# Fitting a minibinder to the helices of the exonuclease VII small subunit

This site mixes greasy and charged chemistry. The helices of the bacterial exodeoxyribonuclease 7 small subunit display aliphatic and aromatic side chains among glutamates and other polar groups, so a partner has to cover the former without stranding the latter away from water.

The target sequence: MSGARSSTSSVTKDPGQKPPAEPDVASLSFEDALAELEKIVRSLEGGQQKLEDAITAYERGAKLRQHCEAKLAEAEQRVQAIVAAADGALSLRPSE

The starting binder, 83 residues with three helices: RSPLFDEMAAEISAKLAEDKAAGEGTISPSALSLIISLFSLRTSIMSEILEAIKELLNGDSDDEELAEKLKKLFSLIDKYRNM

A model of the two together, with the target as the first chain:
Amino acid sequence: MSGARSSTSSVTKDPGQKPPAEPDVASLSFEDALAELEKIVRSLEGGQQKLEDAITAYERGAKLRQHCEAKLAEAEQRVQAIVAAADGALSLRPSE
Amino acid sequence: RSPLFDEMAAEISAKLAEDKAAGEGTISPSALSLIISLFSLRTSIMSEILEAIKELLNGDSDDEELAEKLKKLFSLIDKYRNM
Repeated sequence: MSGARSSTSSVTKDPGQKPPAEPDVASLSFEDALAELEKIVRSLEGGQQKLEDAITAYERGAKLRQHCEAKLAEAEQRVQAIVAAADGALSLRPSE
Repeated sequence: RSPLFDEMAAEISAKLAEDKAAGEGTISPSALSLIISLFSLRTSIMSEILEAIKELLNGDSDDEELAEKLKKLFSLIDKYRNM
């Protein structure tokens, strides 16, 4: 038969495709990134990881940690501005 | 900066590279222990700091409550920096 029925791309996304990649770390919220770090730790505590999986998990965990630290640094800057404003409002000292 | 974190991260990377070069099929126990320690110690403190920051930014505090929340936050940050 002429396989003309739009069997253009092997209808199948059969198992030729790897599992979906994990989401980019930059797109995760702080809470989601921290939760994923905790999941990585629990998986490693299970103790039976292949070396490749452990390397992948470590590399992703390092990125997750760095992302969380960047989010914290942003929040700390906002808190420091609040502290400076509150301190200046309570005293008439020169800006320091 | 956390020099202990940087040293642990460098040691983990070296141990993983050694295991990979040796053709090992599983992660060495020493590398595993370091990775677990590195991530577990930091995540707990980060979560506490974030919660303290959220309490400050939710903005329902009078001056006394604000002072208590700031004291808590700075204590947590100091604890984090000394890990």

Each round made one swap in the parent, meaning the best binder up to that point. All structures and all changes in binding came from prediction, with nothing measured in an experiment.

## The faces of helices 1 and 2

Round 1 tried L50→E, which was predicted to be harmless but no improvement, so the parent stayed. On binder helix 2, the leucine had rested against target F30 and E31. Glutamate kept both contacts, presumably through its methylene groups, and even its negative charge next to E31 carried no evident net cost.

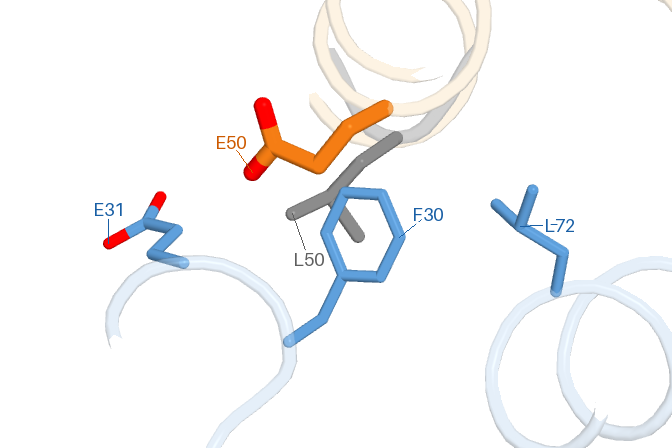
Binder L50→E near target F30, E31 and L72, with the old side chain gray, the new one orange and target residues blue. In every panel, a dashed line is a polar contact in that particular model; the description keeps to bonds found in a majority of the models.

In round 2, L16→Y was predicted to be harmful and was dropped. This helix 1 leucine had nestled against target I55 and Y58, whereas the tyrosine variant could not be placed reliably on the target. A larger, rigid ring with a hydroxyl may fit poorly in a space that suits leucine.

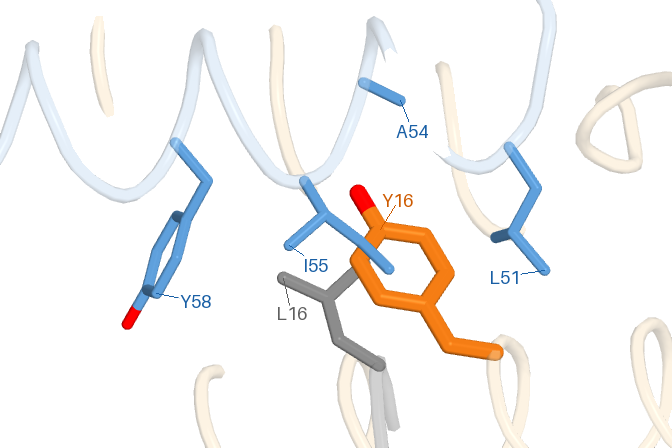
Binder L16→Y beside target L51, A54, I55 and Y58.

F5→W, in round 3, came out neutral in the prediction and was not kept. Either ring, projecting from helix 1, lay against target R65. Arginine pairs readily with aromatic faces, and the larger indole found no additional partner.

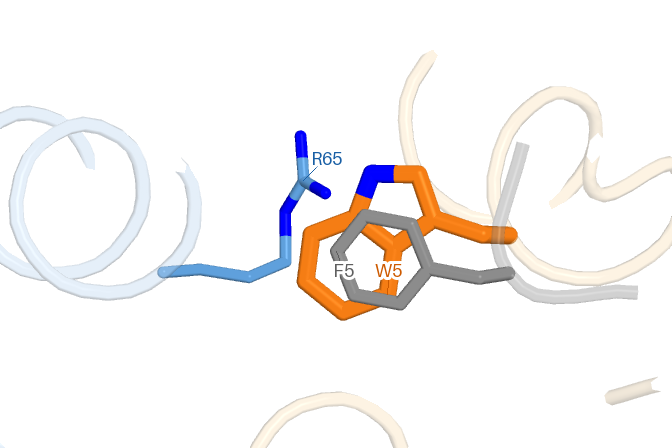
Binder F5→W next to target R65.

Round 4 brought I36→R, predicted to be harmless without displacing the parent. The helix 2 isoleucine had touched target L44 and E45. Arginine stayed against E45 and formed a salt bridge with it, but let go of L44, so the charge pair may simply have offset the lost hydrophobic contact.

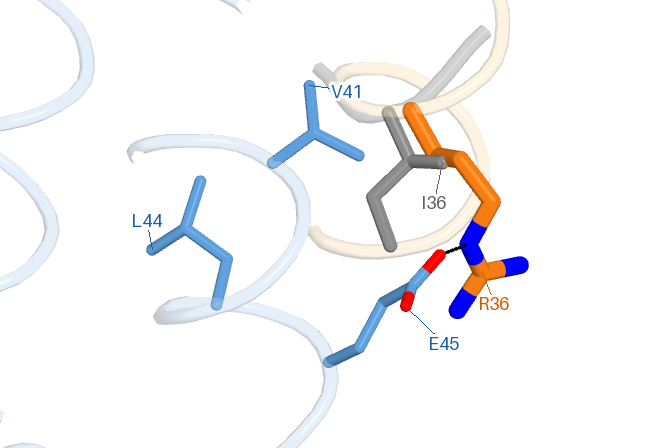
Binder I36→R with target V41, L44 and E45.

For L57→F in round 5, predicted binding was essentially unchanged, and leucine stayed. Near the end of helix 2, it had only grazed target I82, and phenylalanine found no lasting partner. Elsewhere, binder I49 replaced L50 against target F30, and binder L70 and F74 reached target V79, with no net benefit.

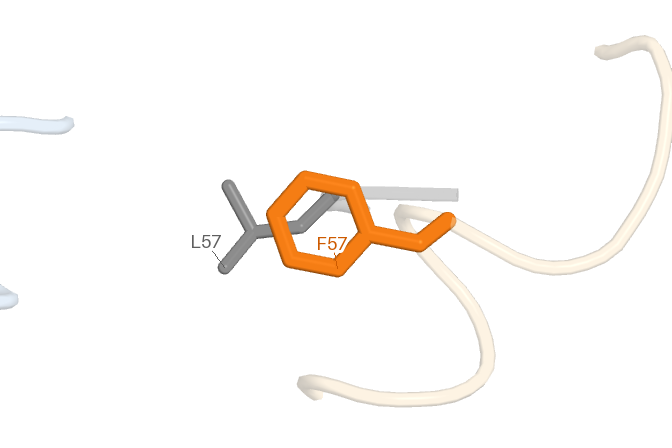
Binder L57→F, with the old binder overlaid on the new pose and no target residue near enough to draw.

Round 6, F39→A, was predicted to be harmful and was discarded. From the middle of helix 2, the phenyl ring had spanned target L37, I40, V41, Y58, G61 and A62. With alanine, no trustworthy model of the complex emerged. Glycine and alanine leave room on a helix surface for a large side chain, and a methyl group probably left that hollow unfilled.

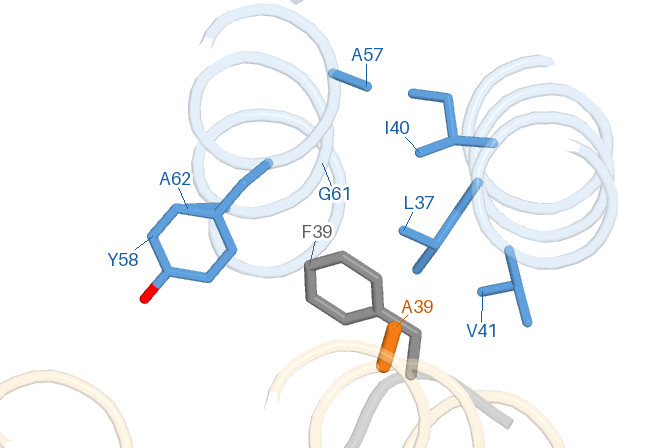
Binder F39→A among target L37, I40, V41, A57, Y58, G61 and A62.

## The connecting loop and the N-terminus

T26→E was predicted to be harmless in round 7, though it earned no place in the parent. In the loop between binder helices 1 and 2, threonine had brushed target Q49, K50 and L51. Glutamate skimmed only Q49 and L51, forming no salt bridge with the lysine.

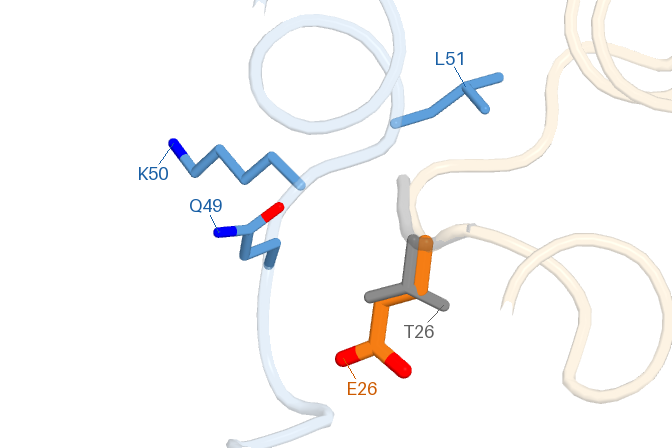
Binder T26→E alongside target Q49, K50 and L51.

Round 8 tested R1→S, which was predicted to be helpful and became part of the parent. Neither residue held a steady contact with the target in this comparison, so the contacts did not explain the gain.

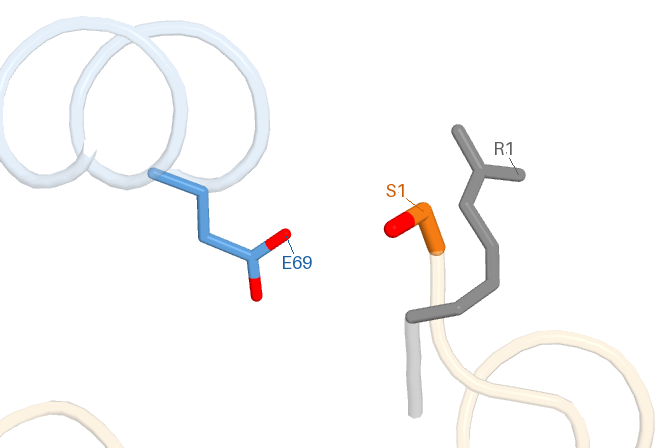
Binder R1→S near target E69, with the old binder overlaid on the new pose.

In round 9, G25→D made no appreciable predicted difference and was left behind. The backbone of this loop residue hydrogen-bonded to the backbone of target L51 both before and after, so that bond evidently did not require glycine. Farther off, binder L70 met target V79 and binder F74 met target E76.

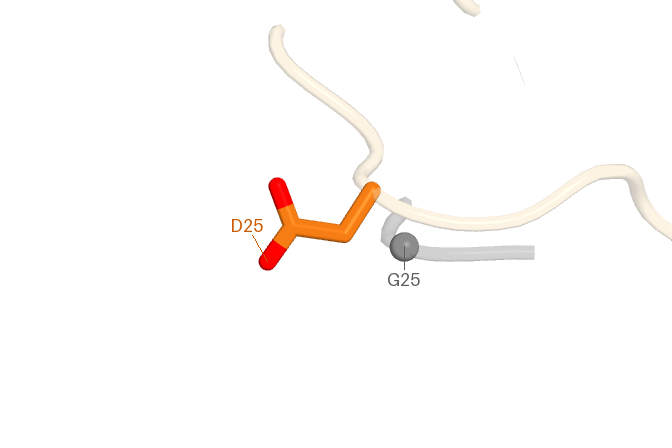
Binder G25→D, with no target residue near enough to draw.

## Around target L44 and Y58

The round 10 swap, L32→H, was predicted to be harmful, and the parent kept its leucine. That residue, early in helix 2, had leaned on target L44, while the histidine variant's placement was uncertain. A polar imidazole is plausibly a poor substitute in a contact between two leucines.

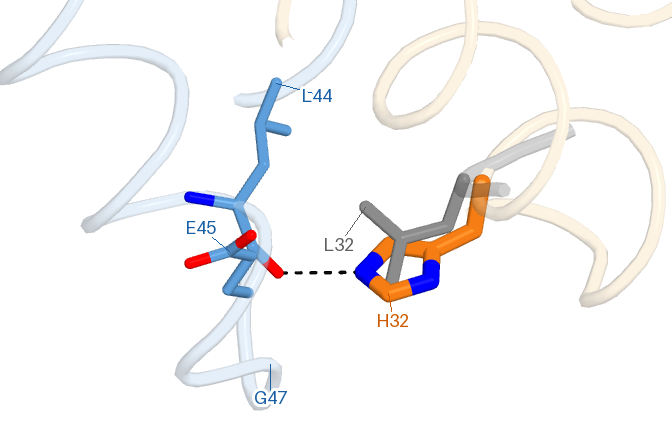
Binder L32→H near target L44, E45 and G47.

Round 11 introduced S13→E, which was predicted to be helpful and was carried forward. From helix 1, serine had scarcely reached target Y58. Glutamate both lay against the tyrosine and hydrogen-bonded to it. Its longer chain offers surface for a ring to rest on, and its carboxylate can accept a bond from a phenolic hydroxyl, which likely accounted for the gain.

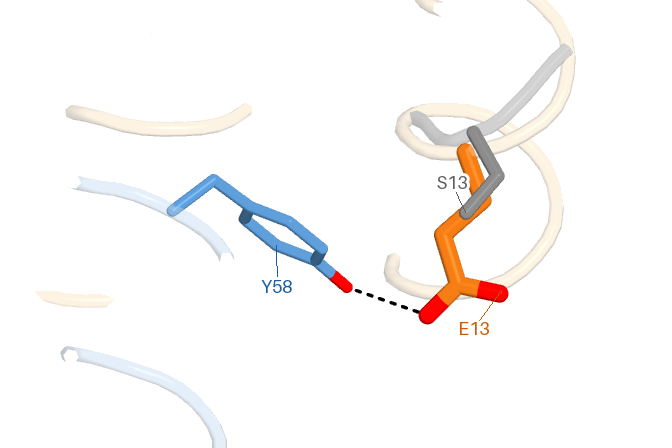
Binder S13→E next to target Y58.

At the same position, E13→M in round 12 was predicted to be harmful and was rejected. Methionine preserved the contact with target Y58 but lost the hydrogen bond, suggesting that reach alone could not match glutamate.

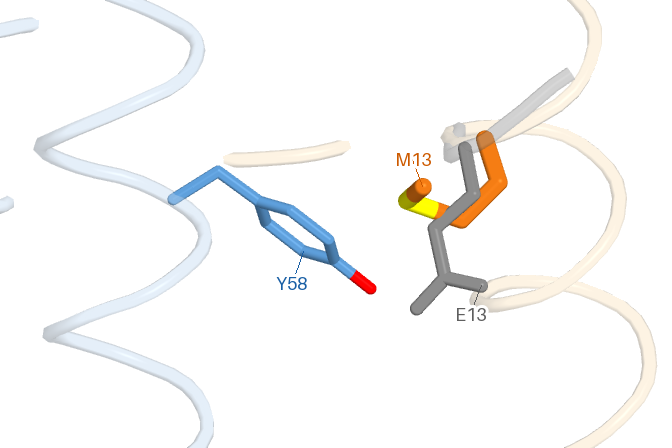
Binder E13→M next to target Y58.

Round 13 tried E13→W, also predicted to be harmful, so glutamate remained. Tryptophan touched target Y58 and E59, and binder L57 picked up target R78, but the hydrogen bond to Y58 was again missing. Extra surface apparently did not make up for that polar pairing.

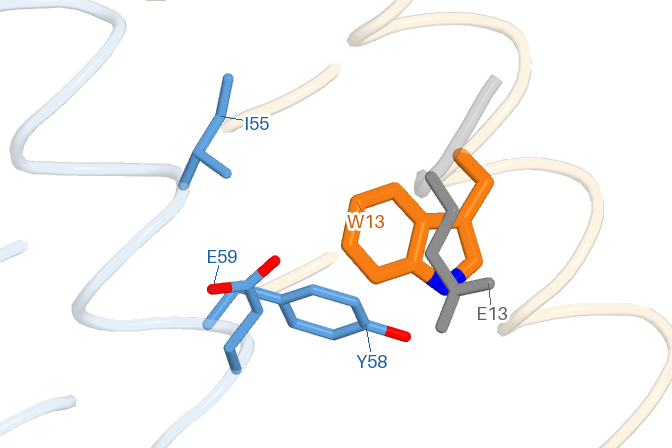
Binder E13→W with target I55, Y58 and E59.

## Helix 3 and the patch around target R65

L66→V, in round 14, was predicted to be harmless and left the parent as it was. Neither side chain at this helix 3 position engaged the target consistently, which may be why shortening it mattered little. Binder F74 gained a contact with target Q80 to no clear effect.

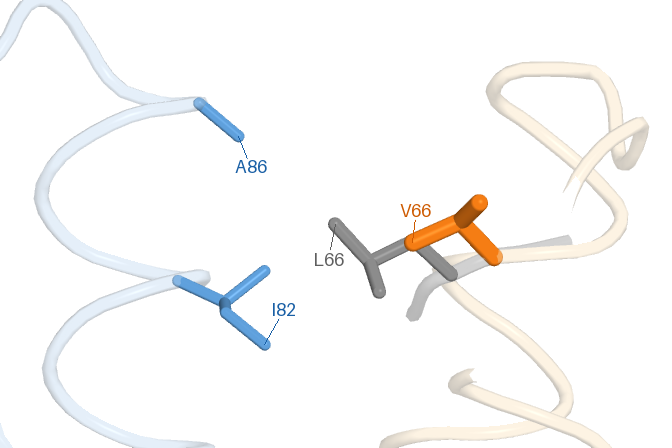
Binder L66→V near target I82 and A86.

Round 15 repeated F5→W, now on the parent carrying S1 and E13, and the prediction was again neutral. Tryptophan sat against target R65 just as phenylalanine had, and it was not adopted.

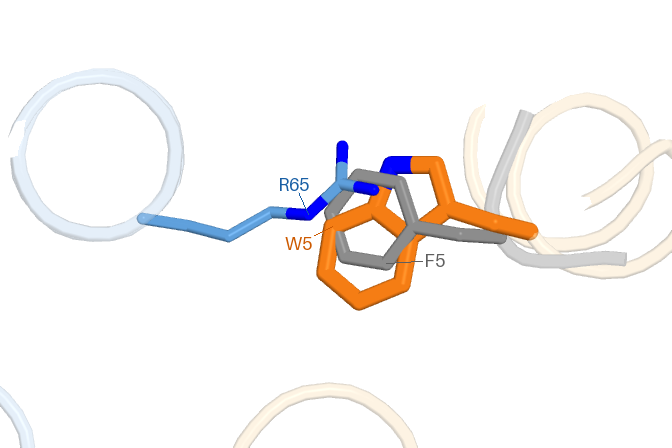
Binder F5→W beside target R65.

In round 16, R42→F was predicted to be helpful by a wide margin, and this variant became the parent. The helix 2 arginine had made no stable contact, whereas phenylalanine settled against target L37, R65 and C68. A neutral ring suits leucine, cysteine and the aliphatic stem of arginine, and the swap also removed a positive charge near R65. Either effect could have contributed.

Other contacts shifted too. Binder M46 left target C68 and gained F30, binder I27 reached target Q49, and binder I49 lost target L72.

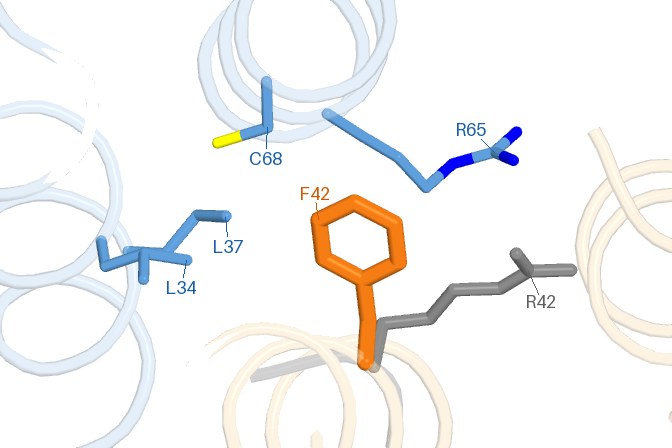
Binder R42→F among target L34, L37, R65 and C68.

## Along helix 2

Round 17 made the swap M46→Q, predicted to be harmless but not retained. Methionine had touched target F30, L34 and L72, while glutamine kept only L34. That a polar residue of similar length did about as well suggested that the lost contacts contributed little.

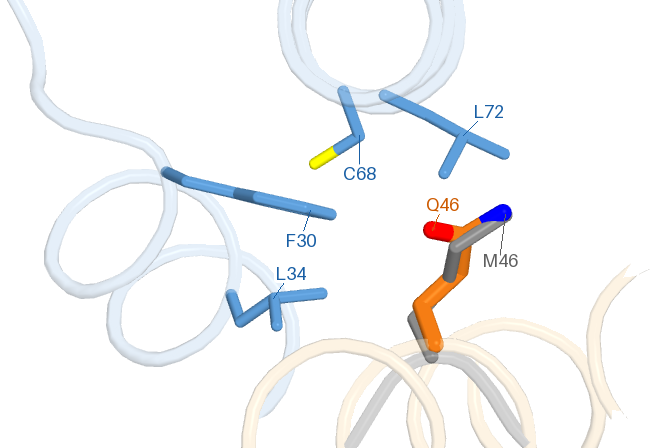
Binder M46→Q with target F30, L34, C68 and L72.

With L32→I in round 18, predicted binding held level, and the parent stood. Isoleucine maintained the contact with target L44, and elsewhere binder K54 formed a salt bridge with target E31. Set beside the histidine result, this implied that aliphatic character mattered more here than exact branching.

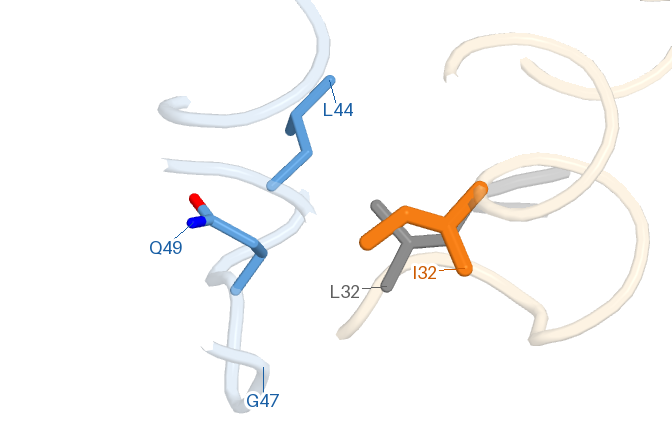
Binder L32→I near target L44, G47 and Q49.

## The whole interface

The best design of the series carried R1→S/S13→E/R42→F. It was predicted to bind far better than the start, and its interface was modelled with confidence.

Its sequence: SSPLFDEMAAEIEAKLAEDKAAGEGTISPSALSLIISLFSLFTSIMSEILEAIKELLNGDSDDEELAEKLKKLFSLIDKYRNM

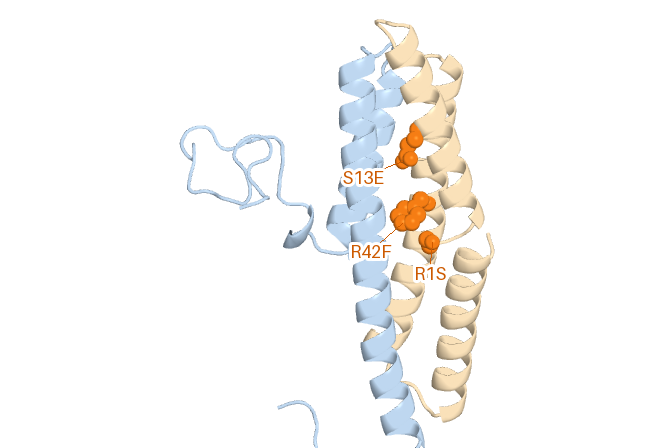
The whole final complex, with the target pale blue, the binder pale orange and the side chains that differ from the start as orange spheres.

The predictions favored an aromatic center on binder helix 2, with F39 lying between target L37, I40, Y58 and G61, and F42 covering target L37, R65 and C68. Around it they favored aliphatic residues: leucine at binder position 16 against target I55 and Y58, and leucine or isoleucine at 32 against target L44. At binder position 13 they preferred glutamate, the only residue tried that hydrogen-bonded to target Y58.

Serine was also preferred to arginine at binder position 1. Its backbone hydrogen-bonded to target E69 in the final model, but that bond was not seen when the swap was made, so the reason remained uncertain. Binder positions 5, 25, 26, 36, 46, 50, 57 and 66 accepted the swaps tried without benefit, and the helix 3 residues contacting the target went untested.

By these predictions, the binder residues to avoid were alanine at 39, arginine at 42, tyrosine at 16, histidine at 32, and serine, methionine or tryptophan at 13. What the modelled target rewarded was well-fitted nonpolar cover for its hydrophobic surface, together with a hydrogen-bond partner for its tyrosine.